Sequence changes in a designed minibinder against a DUF4288 domain-containing protein

The target is the DUF4288 domain-containing protein from Hyphomicrobiaceae bacterium; the sequence used may be one domain of it.

Target sequence: MFSWLRRRDEQIYPKDEMGEALYRFCSNPGKLPAEVAVWYDVYFDAEADADAVAKVLEQRRIDVMRDHDEEPNEGYGPWNIDFELPVRARHIDLKMSHDQIGRLVADYRGKIATCDISKWDGDEDE

Starting binder sequence: GLEIEASDSFRVLVNGKEVEPSAEKIVEALASGDEVVLIIKNLNKQEIRYSASQVLRKLFRLLRR

Computed backbone of the complex, before any changes:
């Protein structure tokens, strides 16, 4: 286990949030797919703000799930949206995606609760 | 049955006891009326808890994606 992690290429996997997520997804750069799915789970204090962000995403043809959490986590509001985006499996693209979503969400007083990377099996045509 | 490929970033509890994440076991636990909690550790090291109404949706996304 530790021999695989003995030296990671910090140019491919910088020591930041998205670099860590990419490394957890696939620690072997030679096996990275062209794209990954980045899953965003976001919470808002107000339903109107959650709906506004969902509509922005839906205008860009992103499917958004909406939910109401009757027992929200400490520090989070009860109005949830979650969605996924195909992103090139390169740190710069992942960081750009996370920064853009973070800004959009924050503009509506929301917070990203979790962000994770998984396989993307869909067509790469946007 | 479906096997869920767990990452180090998430855990599943059934009645407060951690179990190996498996869609079949989770569906069985929900059908039995057991309490199922999904915990995902976010980038700020907070543990985000997801209850039964959200668990299958989020687990299937973790599995597929």
């Amino acid at each position: 286990m530790f021999s695989w992690l003995r030296r990671r290429d910090e140019q491919i996997y910088p020591k930041d949030e998205m670099g860590e997520a990419l490394y957890r997804f696939c620690s072997n750069p030679g096996k990275l797919p062209a794209e990954v799915a980045v899953w965003y789970d976001v919470y808002f204090d107000a339903e109107a703000d959650a709906d506004a962000v969902a509509k922005v995403l839906e205008q860009r043809r992103i499917d958004v799930m909406r939910d109401h959490d009757e027992e929200p986590n400490e520090g989070y509001g009860p109005w949830n949206i979650d969605f996924e985006l195909p992103v090139r499996a390169r740190h710069i693209d992942l960081k750009m995606s996370h920064d853009q979503i973070g800004r959009l969400v924050a503009d509506y007083r929301g917070k990203i609760a979790t962000c994770d990377i998984s396989k993307w099996d869909g067509d790469e045509d946007e | 049955g479906l096997e869920i490929e767990a990452s180090d970033s998430f855990r599943v509890l059934v009645n407060g006891k951690e179990v190996e994440p498996s869609a079949e076991k989770i569906v069985e636990a929900l059908a039995s009326g057991d309490e199922v909690v999904l915990i995902i550790k976010n980038l700020n090291k907070q543990e985000i808890r997801y209850s039964a109404s959200q668990v299958l949706r989020k687990l299937f996304r973790l599995l597929r994606r």

Every structure and every outcome below is computed, not measured: the effect of each mutation is inferred from how a structure prediction model rates the interface.

The mutant Q46F, I48S changes two neighbouring positions on the binder's third strand. In the starting design, Gln46 hydrogen-bonds to the target's Tyr76, and Ile48 packs against the target's Tyr76, Ala113 and Thr114. According to the structural model, Q46F together with I48S decreases predicted binding to the target, so neither mutation is kept. The model does not place the mutant reliably, so no new contacts can be read. A likely reason is that serine is too small and polar to replace isoleucine's nonpolar packing, although the share of each mutation is unresolved.

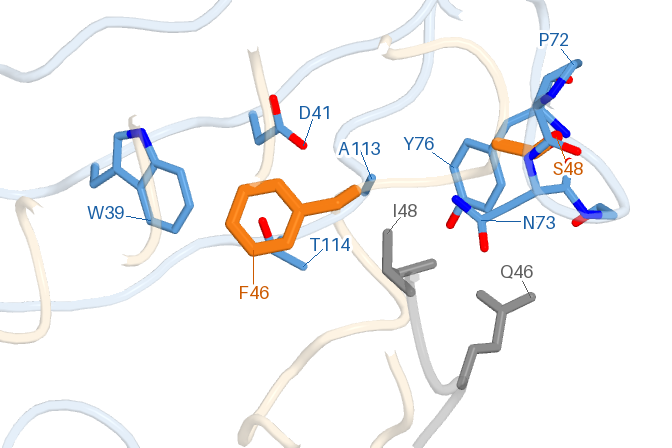
Close-up of Q46F and I48S laid onto the earlier design's pose, with the old side chains in gray, the new ones in orange and target residues including Tyr76, Ala113 and Thr114 in blue. The close-ups each come from a single predicted structure, whose polar contacts are dashed; some don't hold up in repeat predictions, and the text doesn't count them.

The mutant N44L, Q54M, R65K alters a loop, the second helix and the C-terminal tail. Asn44 has no steady contact with the target, Gln54 hydrogen-bonds to the target's Tyr43, and Arg65 forms a salt bridge with the target's Glu84 and packs on its Ser118. The triple mutation leaves the binder, by prediction, an equally good binder, and the best design so far stays unchanged. Leu44 still finds no steady partner, Met54 packs on the target's Asp67 and Asn80, and Lys65 loses both of the arginine's contacts. The new packing by Met54 may offset some of what is lost, but the combination cannot show this.

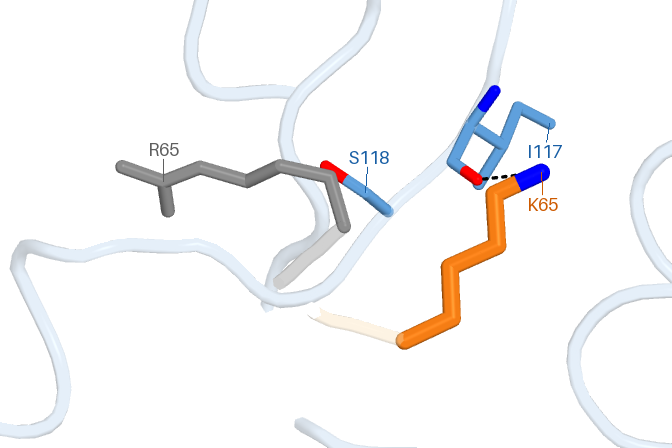
Close-up of R65K, with the old binder laid onto the new pose and the target's Ile117 and Ser118 shown.

The mutant Y50R, Q54M changes the third strand and the second helix. Tyr50 packs on the target's Asp41 and hydrogen-bonds to both Asp41 and Thr114 of the target; Gln54 again starts with its hydrogen bond to the target's Tyr43. Of the two, the best design so far and the Y50R, Q54M mutant, the better predicted binder of the target is the best design so far. The mutant has no dependable pose, so its contacts remain unknown. Arginine's positive charge could in principle suit Asp41, so the loss may instead reflect the missing tyrosine ring, but the two mutations are not separated.

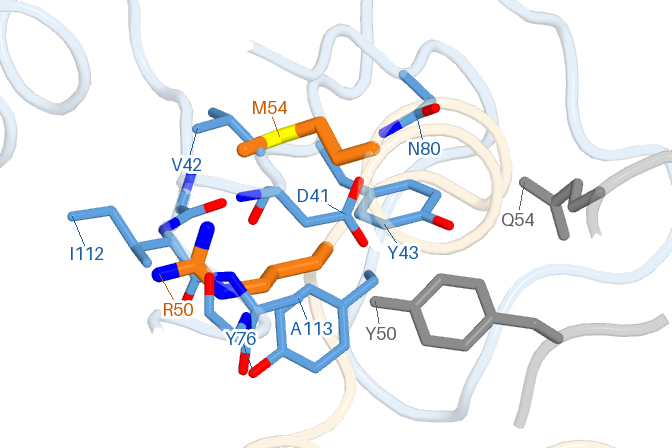
Close-up of Y50R and Q54M laid onto the earlier design's pose, near the target's Asp41, Tyr43, Asn80 and Thr114.

The mutant S9N, Q54R pairs a loop position with the second helix. Ser9 makes only slight contact with the target's Arg24, and Gln54 hydrogen-bonds to the target's Tyr43. It is S9N with Q54R that is being evaluated, and the resulting binder is predicted to be tighter than the best design so far, which it replaces. Asn9 now packs on Arg24, while Arg54 forms a salt bridge with the target's Asp67, hydrogen-bonds to the backbone of His68 and packs on Asp69. The binder's Lys58 also changes partners, gaining Thr114 and Asp116 while losing Trp39 and Asp82. A positive charge at position 54 plausibly suits this acidic part of the target, though the gain belongs to the pair.

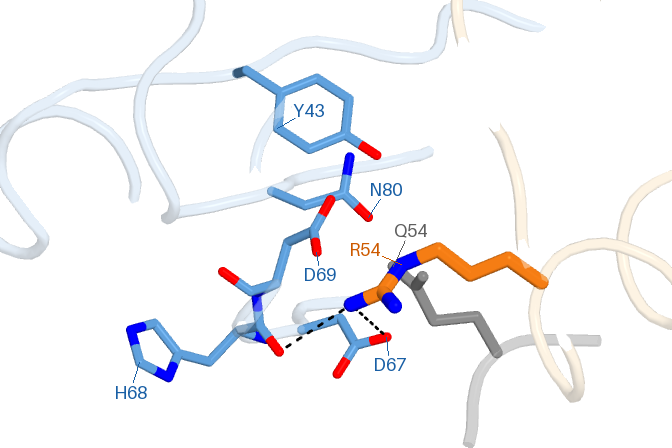
Close-up of Q54R, with the target's Tyr43, Asp67, His68, Asp69 and Asn80 shown.

The mutant R65F acts on the binder's last residue. In the best design so far, Arg65 packs on the target's Phe25 and hydrogen-bonds to the backbone of its Ile117. Following R65F, this binder is predicted to bind the target as strongly as before, and the mutation is not carried forward. Phe65 has little more than a passing contact with the target's Lys119. The arginine's contacts at this chain end therefore appear to contribute little to the prediction.

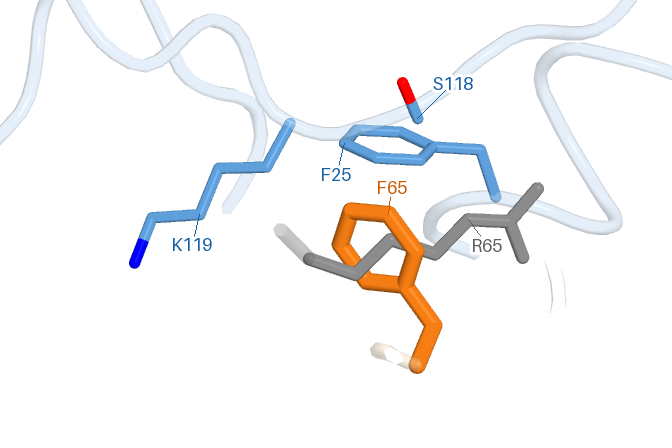
Close-up of R65F, with the old binder laid onto the new pose and the target's Phe25, Ser118 and Lys119 shown.

The mutant L43F, N44Q, S51Q changes three loop residues. Leu43 packs on the target's Glu17, whereas neither Asn44 nor Ser51 has a steady target contact. The predicted interaction between the target and the L43F, N44Q, S51Q mutant benefits, and all three mutations enter the best design so far. Phe43 packs on both Asp16 and Glu17 of the target, Gln44 comes just within reach of Glu17, and Gln51 does the same with Glu71. The larger phenylalanine side chain may cover more of the target's surface than leucine, but the three mutations are not tested apart here.

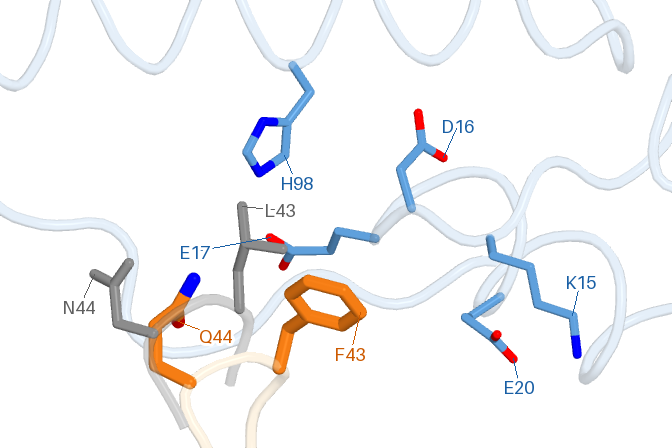
Close-up of L43F and N44Q, with the target's Asp16, Glu17, Glu20 and His98 shown.

The mutant F43Y, R49S, R57K touches the loop, the third strand and the second helix. Phe43 packs on the target's Asp16 and Glu17; Arg49 uses its backbone to hydrogen-bond to the target's Asn73; Arg57 packs on the target's Met65 and forms salt bridges with Asp67 and Asp82. According to the structural model, F43Y, R49S and R57K together decrease predicted binding to the target by a large margin, and the best design so far stands. The mutant's pose is unreliable, so the contacts do not explain the drop. Lysine keeps the positive charge at position 57, which makes it hard to blame charge there, and no single mutation can be held responsible.

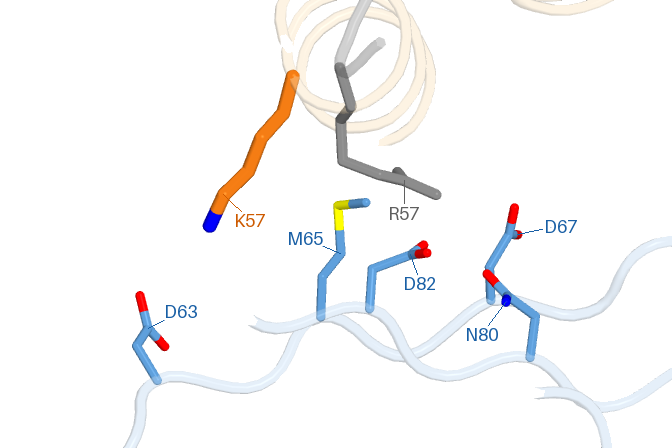
Close-up of R57K, with the target's Met65, Asp67, Asn80 and Asp82 shown.

The mutant F43K, R65E puts a positive charge in the loop and a negative one at the chain end. Phe43 packs on the target's Asp16 and Glu17, while Arg65 makes only light contact with the target's Phe25, Ile117, Ser118 and Lys119. The pair F43K and R65E leaves the binder a far weaker binder by prediction, and neither mutation is kept. No trustworthy pose is available to show new contacts. Lysine's charge might have been expected to suit the two acids beside position 43, so the loss hints that the nonpolar ring matters more, with the effect of R65E left open.

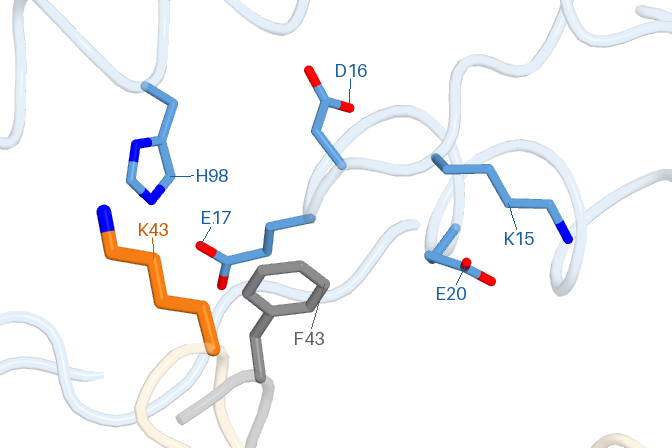
Close-up of F43K, with the target's Asp16, Glu17, Glu20 and His98 shown.

The mutant F43R tests a positive charge at position 43 alone. The residue it replaces, Phe43, packs on the target's Asp16 and Glu17. Of the two, the best design so far and the F43R mutant, the better predicted binder of the target is the best design so far, by a wide margin. The model again gives no reliable position for the new side chain. Because this mutation stands alone, the loss can be assigned to it: arginine's charge, even near acidic residues, apparently does not make up for the lost nonpolar aromatic ring.

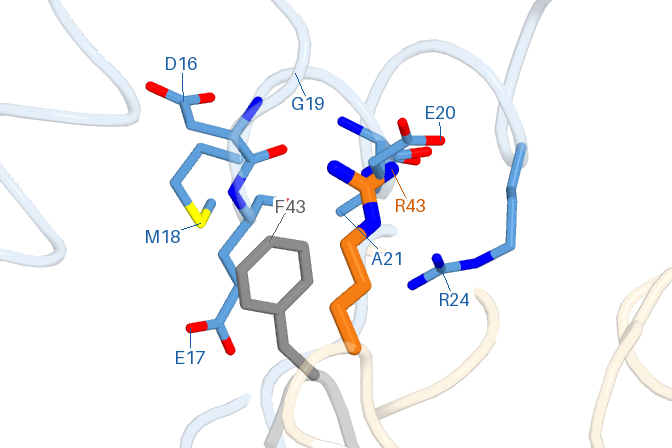
Close-up of F43R laid onto the earlier design's pose, with the target's Asp16, Glu17, Met18, Ala21 and Arg24 among the residues shown.

The mutant F60E replaces a phenylalanine on the second helix that has no steady contact with the target. It is F60E that is being evaluated, and the resulting binder is predicted to be a tighter binder of the target than the best design so far, whose place it takes. Glu60 does not contact the target either, but the pose shifts around it. The binder's Phe43 gives up Asp16 and now packs on the target's Met18, Ala21 and His98, while Ile48 and Tyr50 lose their packing on Thr114. The direct contacts of residue 60 do not explain the gain; the rearrangement accompanies it without proving its cause.

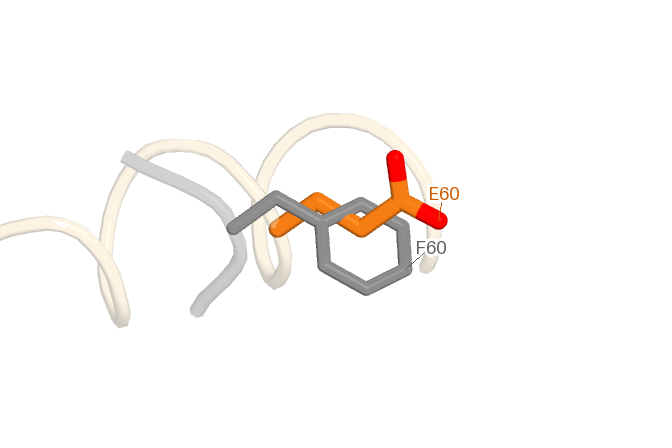
Close-up of F60E, where no target residue is close enough to be drawn.

The mutant A6P, K58I combines a loop mutation with one on the second helix. Ala6 has no steady target contact. Lys58 packs on the target's Trp39, Asp41 and Asp82, forms a salt bridge with Asp41, and hydrogen-bonds to Tyr43 and Asn80. Following A6P and K58I, this binder is predicted to bind the target more strongly, and both mutations are carried forward. Pro6 still lacks a steady contact, and Ile58 keeps only the packing on Trp39. As the pose shifts, the binder's Arg54 takes up a salt bridge with Asp41 and a hydrogen bond to Tyr43, and Ile40 packs on Trp39, while Arg65 loses a salt bridge with Asp116. Nonpolar isoleucine plausibly suits the tryptophan, with Arg54 supplying charge nearby, but A6P may also contribute.

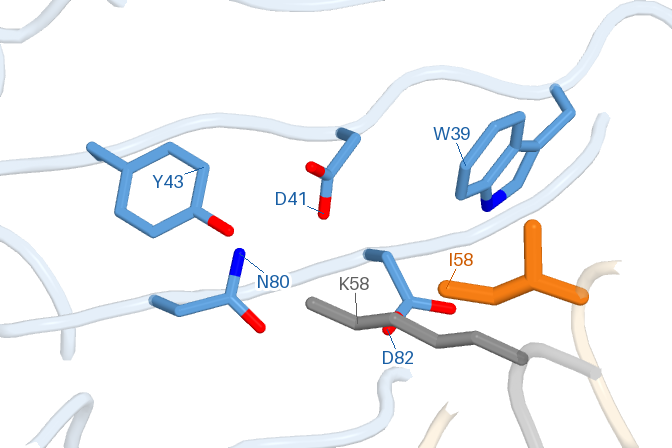
Close-up of K58I, with the target's Trp39, Asp41, Tyr43, Asn80 and Asp82 shown.

The mutant N9S, R61E changes the loop and the second helix. Asn9 packs on the target's Arg24 and hydrogen-bonds to its Asp116; Arg61 packs on the target's Trp39 and forms a salt bridge with Glu84. The predicted interaction between the target and the N9S, R61E mutant suffers badly, and the best design so far is retained. Its pose is too uncertain to read contacts from. Glutamate in place of Arg61 would bring a negative charge towards the target's Glu84, a likely source of repulsion, though N9S may share in the loss.

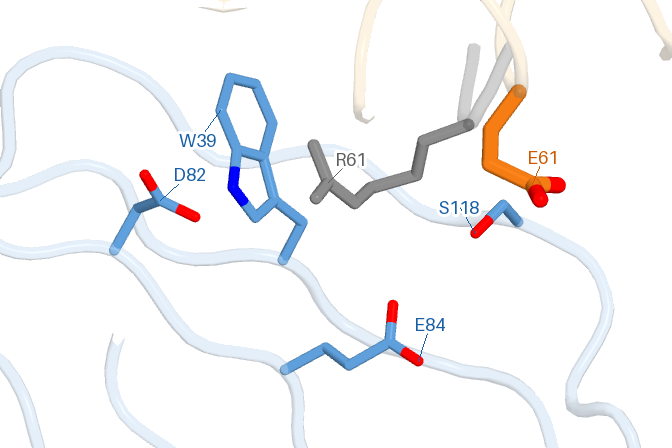
Close-up of R61E laid onto the earlier design's pose, with the target's Trp39, Asp82, Glu84 and Ser118 shown.

The mutant Y50T, R61G, L62Y alters one strand residue and two helix residues. Tyr50 packs on the target's Trp39 and Asp41 and hydrogen-bonds to Asp41 and Thr114; Arg61 packs on Trp39 and forms a salt bridge with Glu84; Leu62 packs on Asp116. According to the structural model, Y50T, R61G and L62Y together greatly decrease predicted binding to the target, so none is kept. Thr50 and Gly61 have no steady target contact, and Tyr62 only grazes Asp116. The pose also shifts, and the binder's Asn9 loses its packing on Arg24. Threonine and glycine are probably too small to replace the contacts of Tyr50 and Arg61, but the individual effects are unknown.

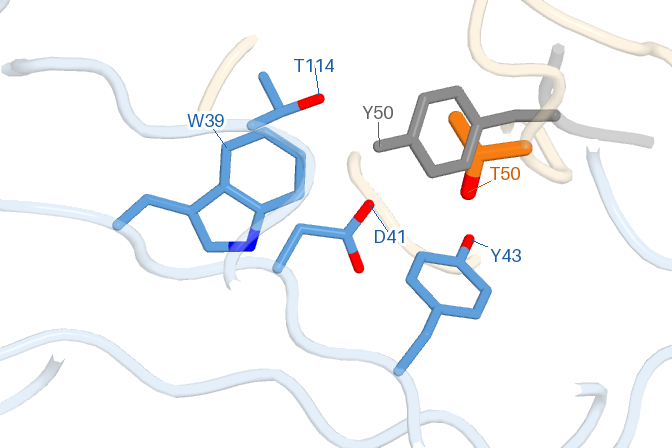
Close-up of Y50T, with the target's Trp39, Asp41, Tyr43 and Thr114 shown.

The mutant N9G isolates the loop position. Asn9 packs on the target's Arg24 and hydrogen-bonds to its Asp116. N9G leaves the binder a far weaker binder by prediction, and asparagine stays. Gly9 has no steady target contact, and the binder's Arg65 also loses its hydrogen bond to the backbone of Arg24. Glycine has no side chain with which to replace asparagine's contacts, which probably accounts for at least part of the loss.

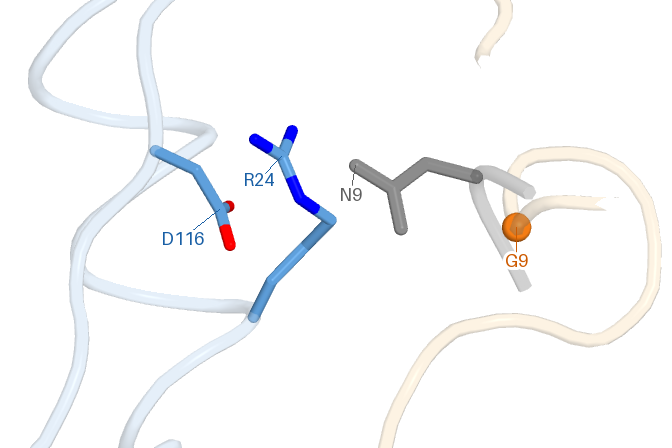
Close-up of N9G, with the target's Arg24 and Asp116 shown.

The mutant I40V trims a nonpolar residue on the binder's second strand. Ile40 packs on the target's Trp39 and Thr114. Of the two, the best design so far and the I40V mutant, the better predicted binder of the target is neither, and isoleucine is retained. Val40 still packs on Thr114 but no longer on Trp39. Valine is smaller yet equally nonpolar, which may be why the change is tolerated.

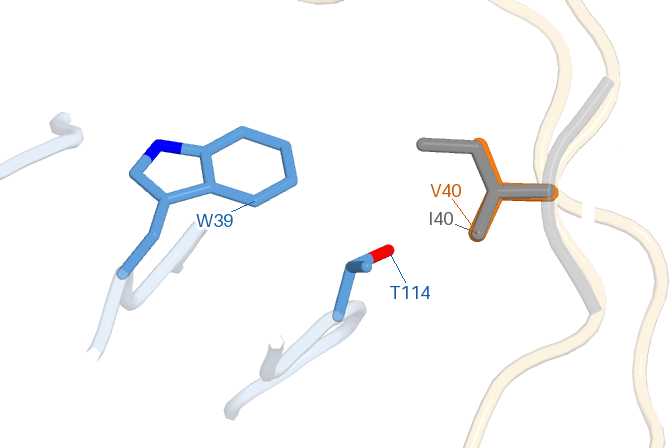
Close-up of I40V, with the target's Trp39 and Thr114 shown.

The mutant F43S, I58N places polar residues at two nonpolar positions. Phe43 packs on the target's Glu17, Met18, Ala21, His98 and Cys115, and Ile58 packs on its Trp39. It is F43S with I58N that is being evaluated, and the resulting binder is predicted to be a much looser binder of the target than the best design so far, which remains in place. Ser43 keeps only Glu17, now with a hydrogen bond as well as packing, while Asn58 still packs on Trp39. The pose shifts, and the binder's Arg54 loses its salt bridge with Asp41. Small, polar serine probably cannot replace the broad nonpolar packing of Phe43, but I58N may add to the loss.

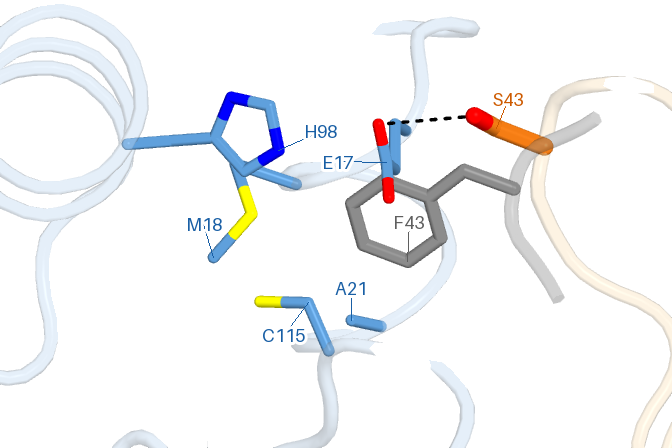
Close-up of F43S, with the target's Glu17, Met18, Ala21, His98 and Cys115 shown.

The mutant V27A shortens a side chain on the binder's first helix. Val27 has no steady contact with the target. Following V27A, this binder is predicted to bind the target more strongly, and the mutation joins the best design so far. Ala27 makes no steady target contact either, so the interface contacts do not explain the improvement.

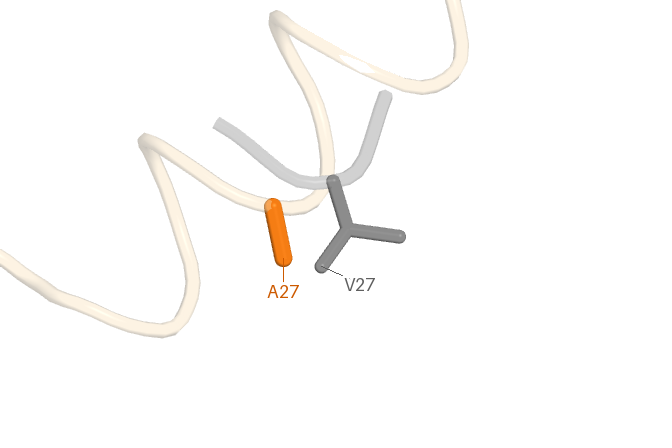
Close-up of V27A, where no target residue is close enough to be drawn.

The mutant E5G, N9V, R57E changes two loop residues and one on the second helix. Glu5 forms a salt bridge with the target's Arg6, Asn9 packs on Arg24, and Arg57 packs on Met65 and forms a salt bridge with Asp82. The predicted interaction between the target and the E5G, N9V, R57E mutant suffers, and the best design so far is unchanged. Gly5 loses its contact, Val9 still packs on Arg24, and Glu57 sits near Asp82 with the same negative charge. Lost salt bridges and this likely repulsion fit the weaker prediction, without showing which mutation matters most.

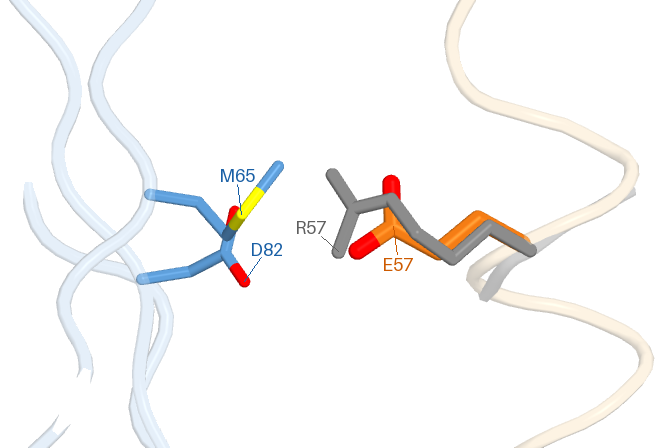
Close-up of R57E, with the target's Met65 and Asp82 shown.

The mutant I58N tests the second-helix position alone. Ile58 packs on the target's Trp39. According to the structural model, I58N decreases predicted binding to the target by a large margin, and isoleucine stays. Asn58 still packs on Trp39, but the binder's Pro6 loses its packing on Tyr23 and Arg24, and Ile40 loses Trp39. Arg54 gains a salt bridge with Asp67, which evidently does not compensate. Asparagine's polarity probably suits the tryptophan less well than isoleucine does.

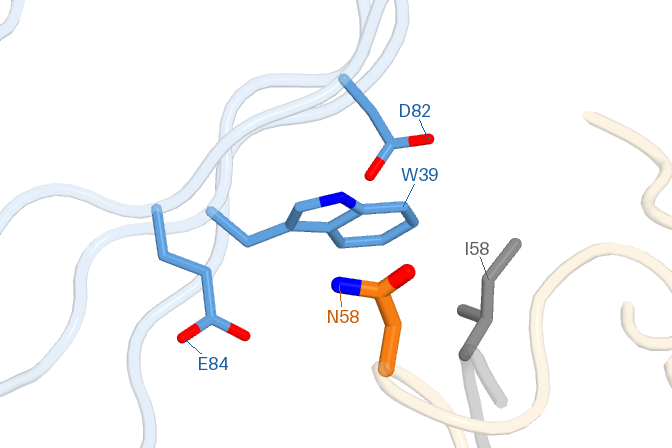
Close-up of I58N, with the target's Trp39, Asp82 and Glu84 shown.

The overall best design is the one that carries V27A along with the mutations kept before it: A6P, S9N, L43F, N44Q, S51Q, Q54R, K58I and F60E. It is predicted to bind far better than the starting design.

Best binder sequence: GLEIEPSDNFRVLVNGKEVEPSAEKIAEALASGDEVVLIIKNFQKQEIRYQASRVLRILERLLRR

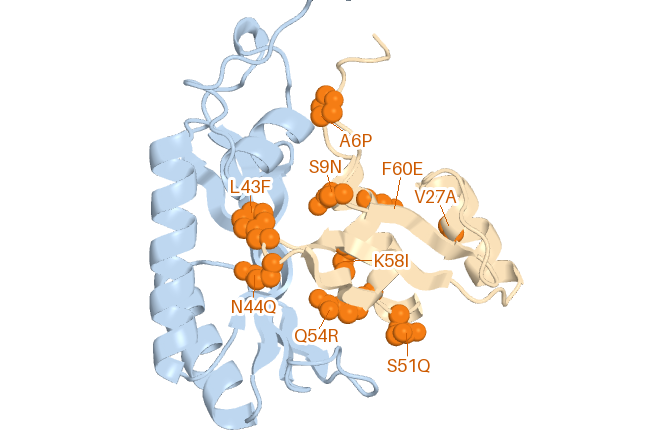
The whole final complex, with the target in pale blue, the binder in pale orange and the side chains that differ from the start as orange spheres.

Taken together, the predictions favor a binder that joins nonpolar packing to well-placed positive charge. Position 43 wants a large, nonpolar aromatic side chain against the target's Glu17, Met18, His98 and Cys115. Arginine alone is strongly disfavored there, and the combinations carrying lysine, serine or tyrosine also fare far worse. Position 58 favors isoleucine against Trp39, and asparagine alone is costly. Position 40 also faces Trp39 and Thr114, but accepts either isoleucine or valine.

Position 9 favors asparagine beside Arg24; glycine is clearly disfavored, while serine and valine appear only in losing combinations. On the second helix, arginines at 54, 57 and 61 face the target's acidic residues, among them Asp41, Asp82 and Glu84. Acidic replacements at 57 and 61 are best avoided, although both were tested alongside other mutations. Tyr50, which reaches Trp39, Asp41 and Thr114, is also worth keeping, with the same caution. Position 65 looks more forgiving, since phenylalanine alone changes little.

Finally, F60E and V27A improve the prediction without touching the target, so positions outside the interface deserve testing too, even when the contacts cannot say why they help.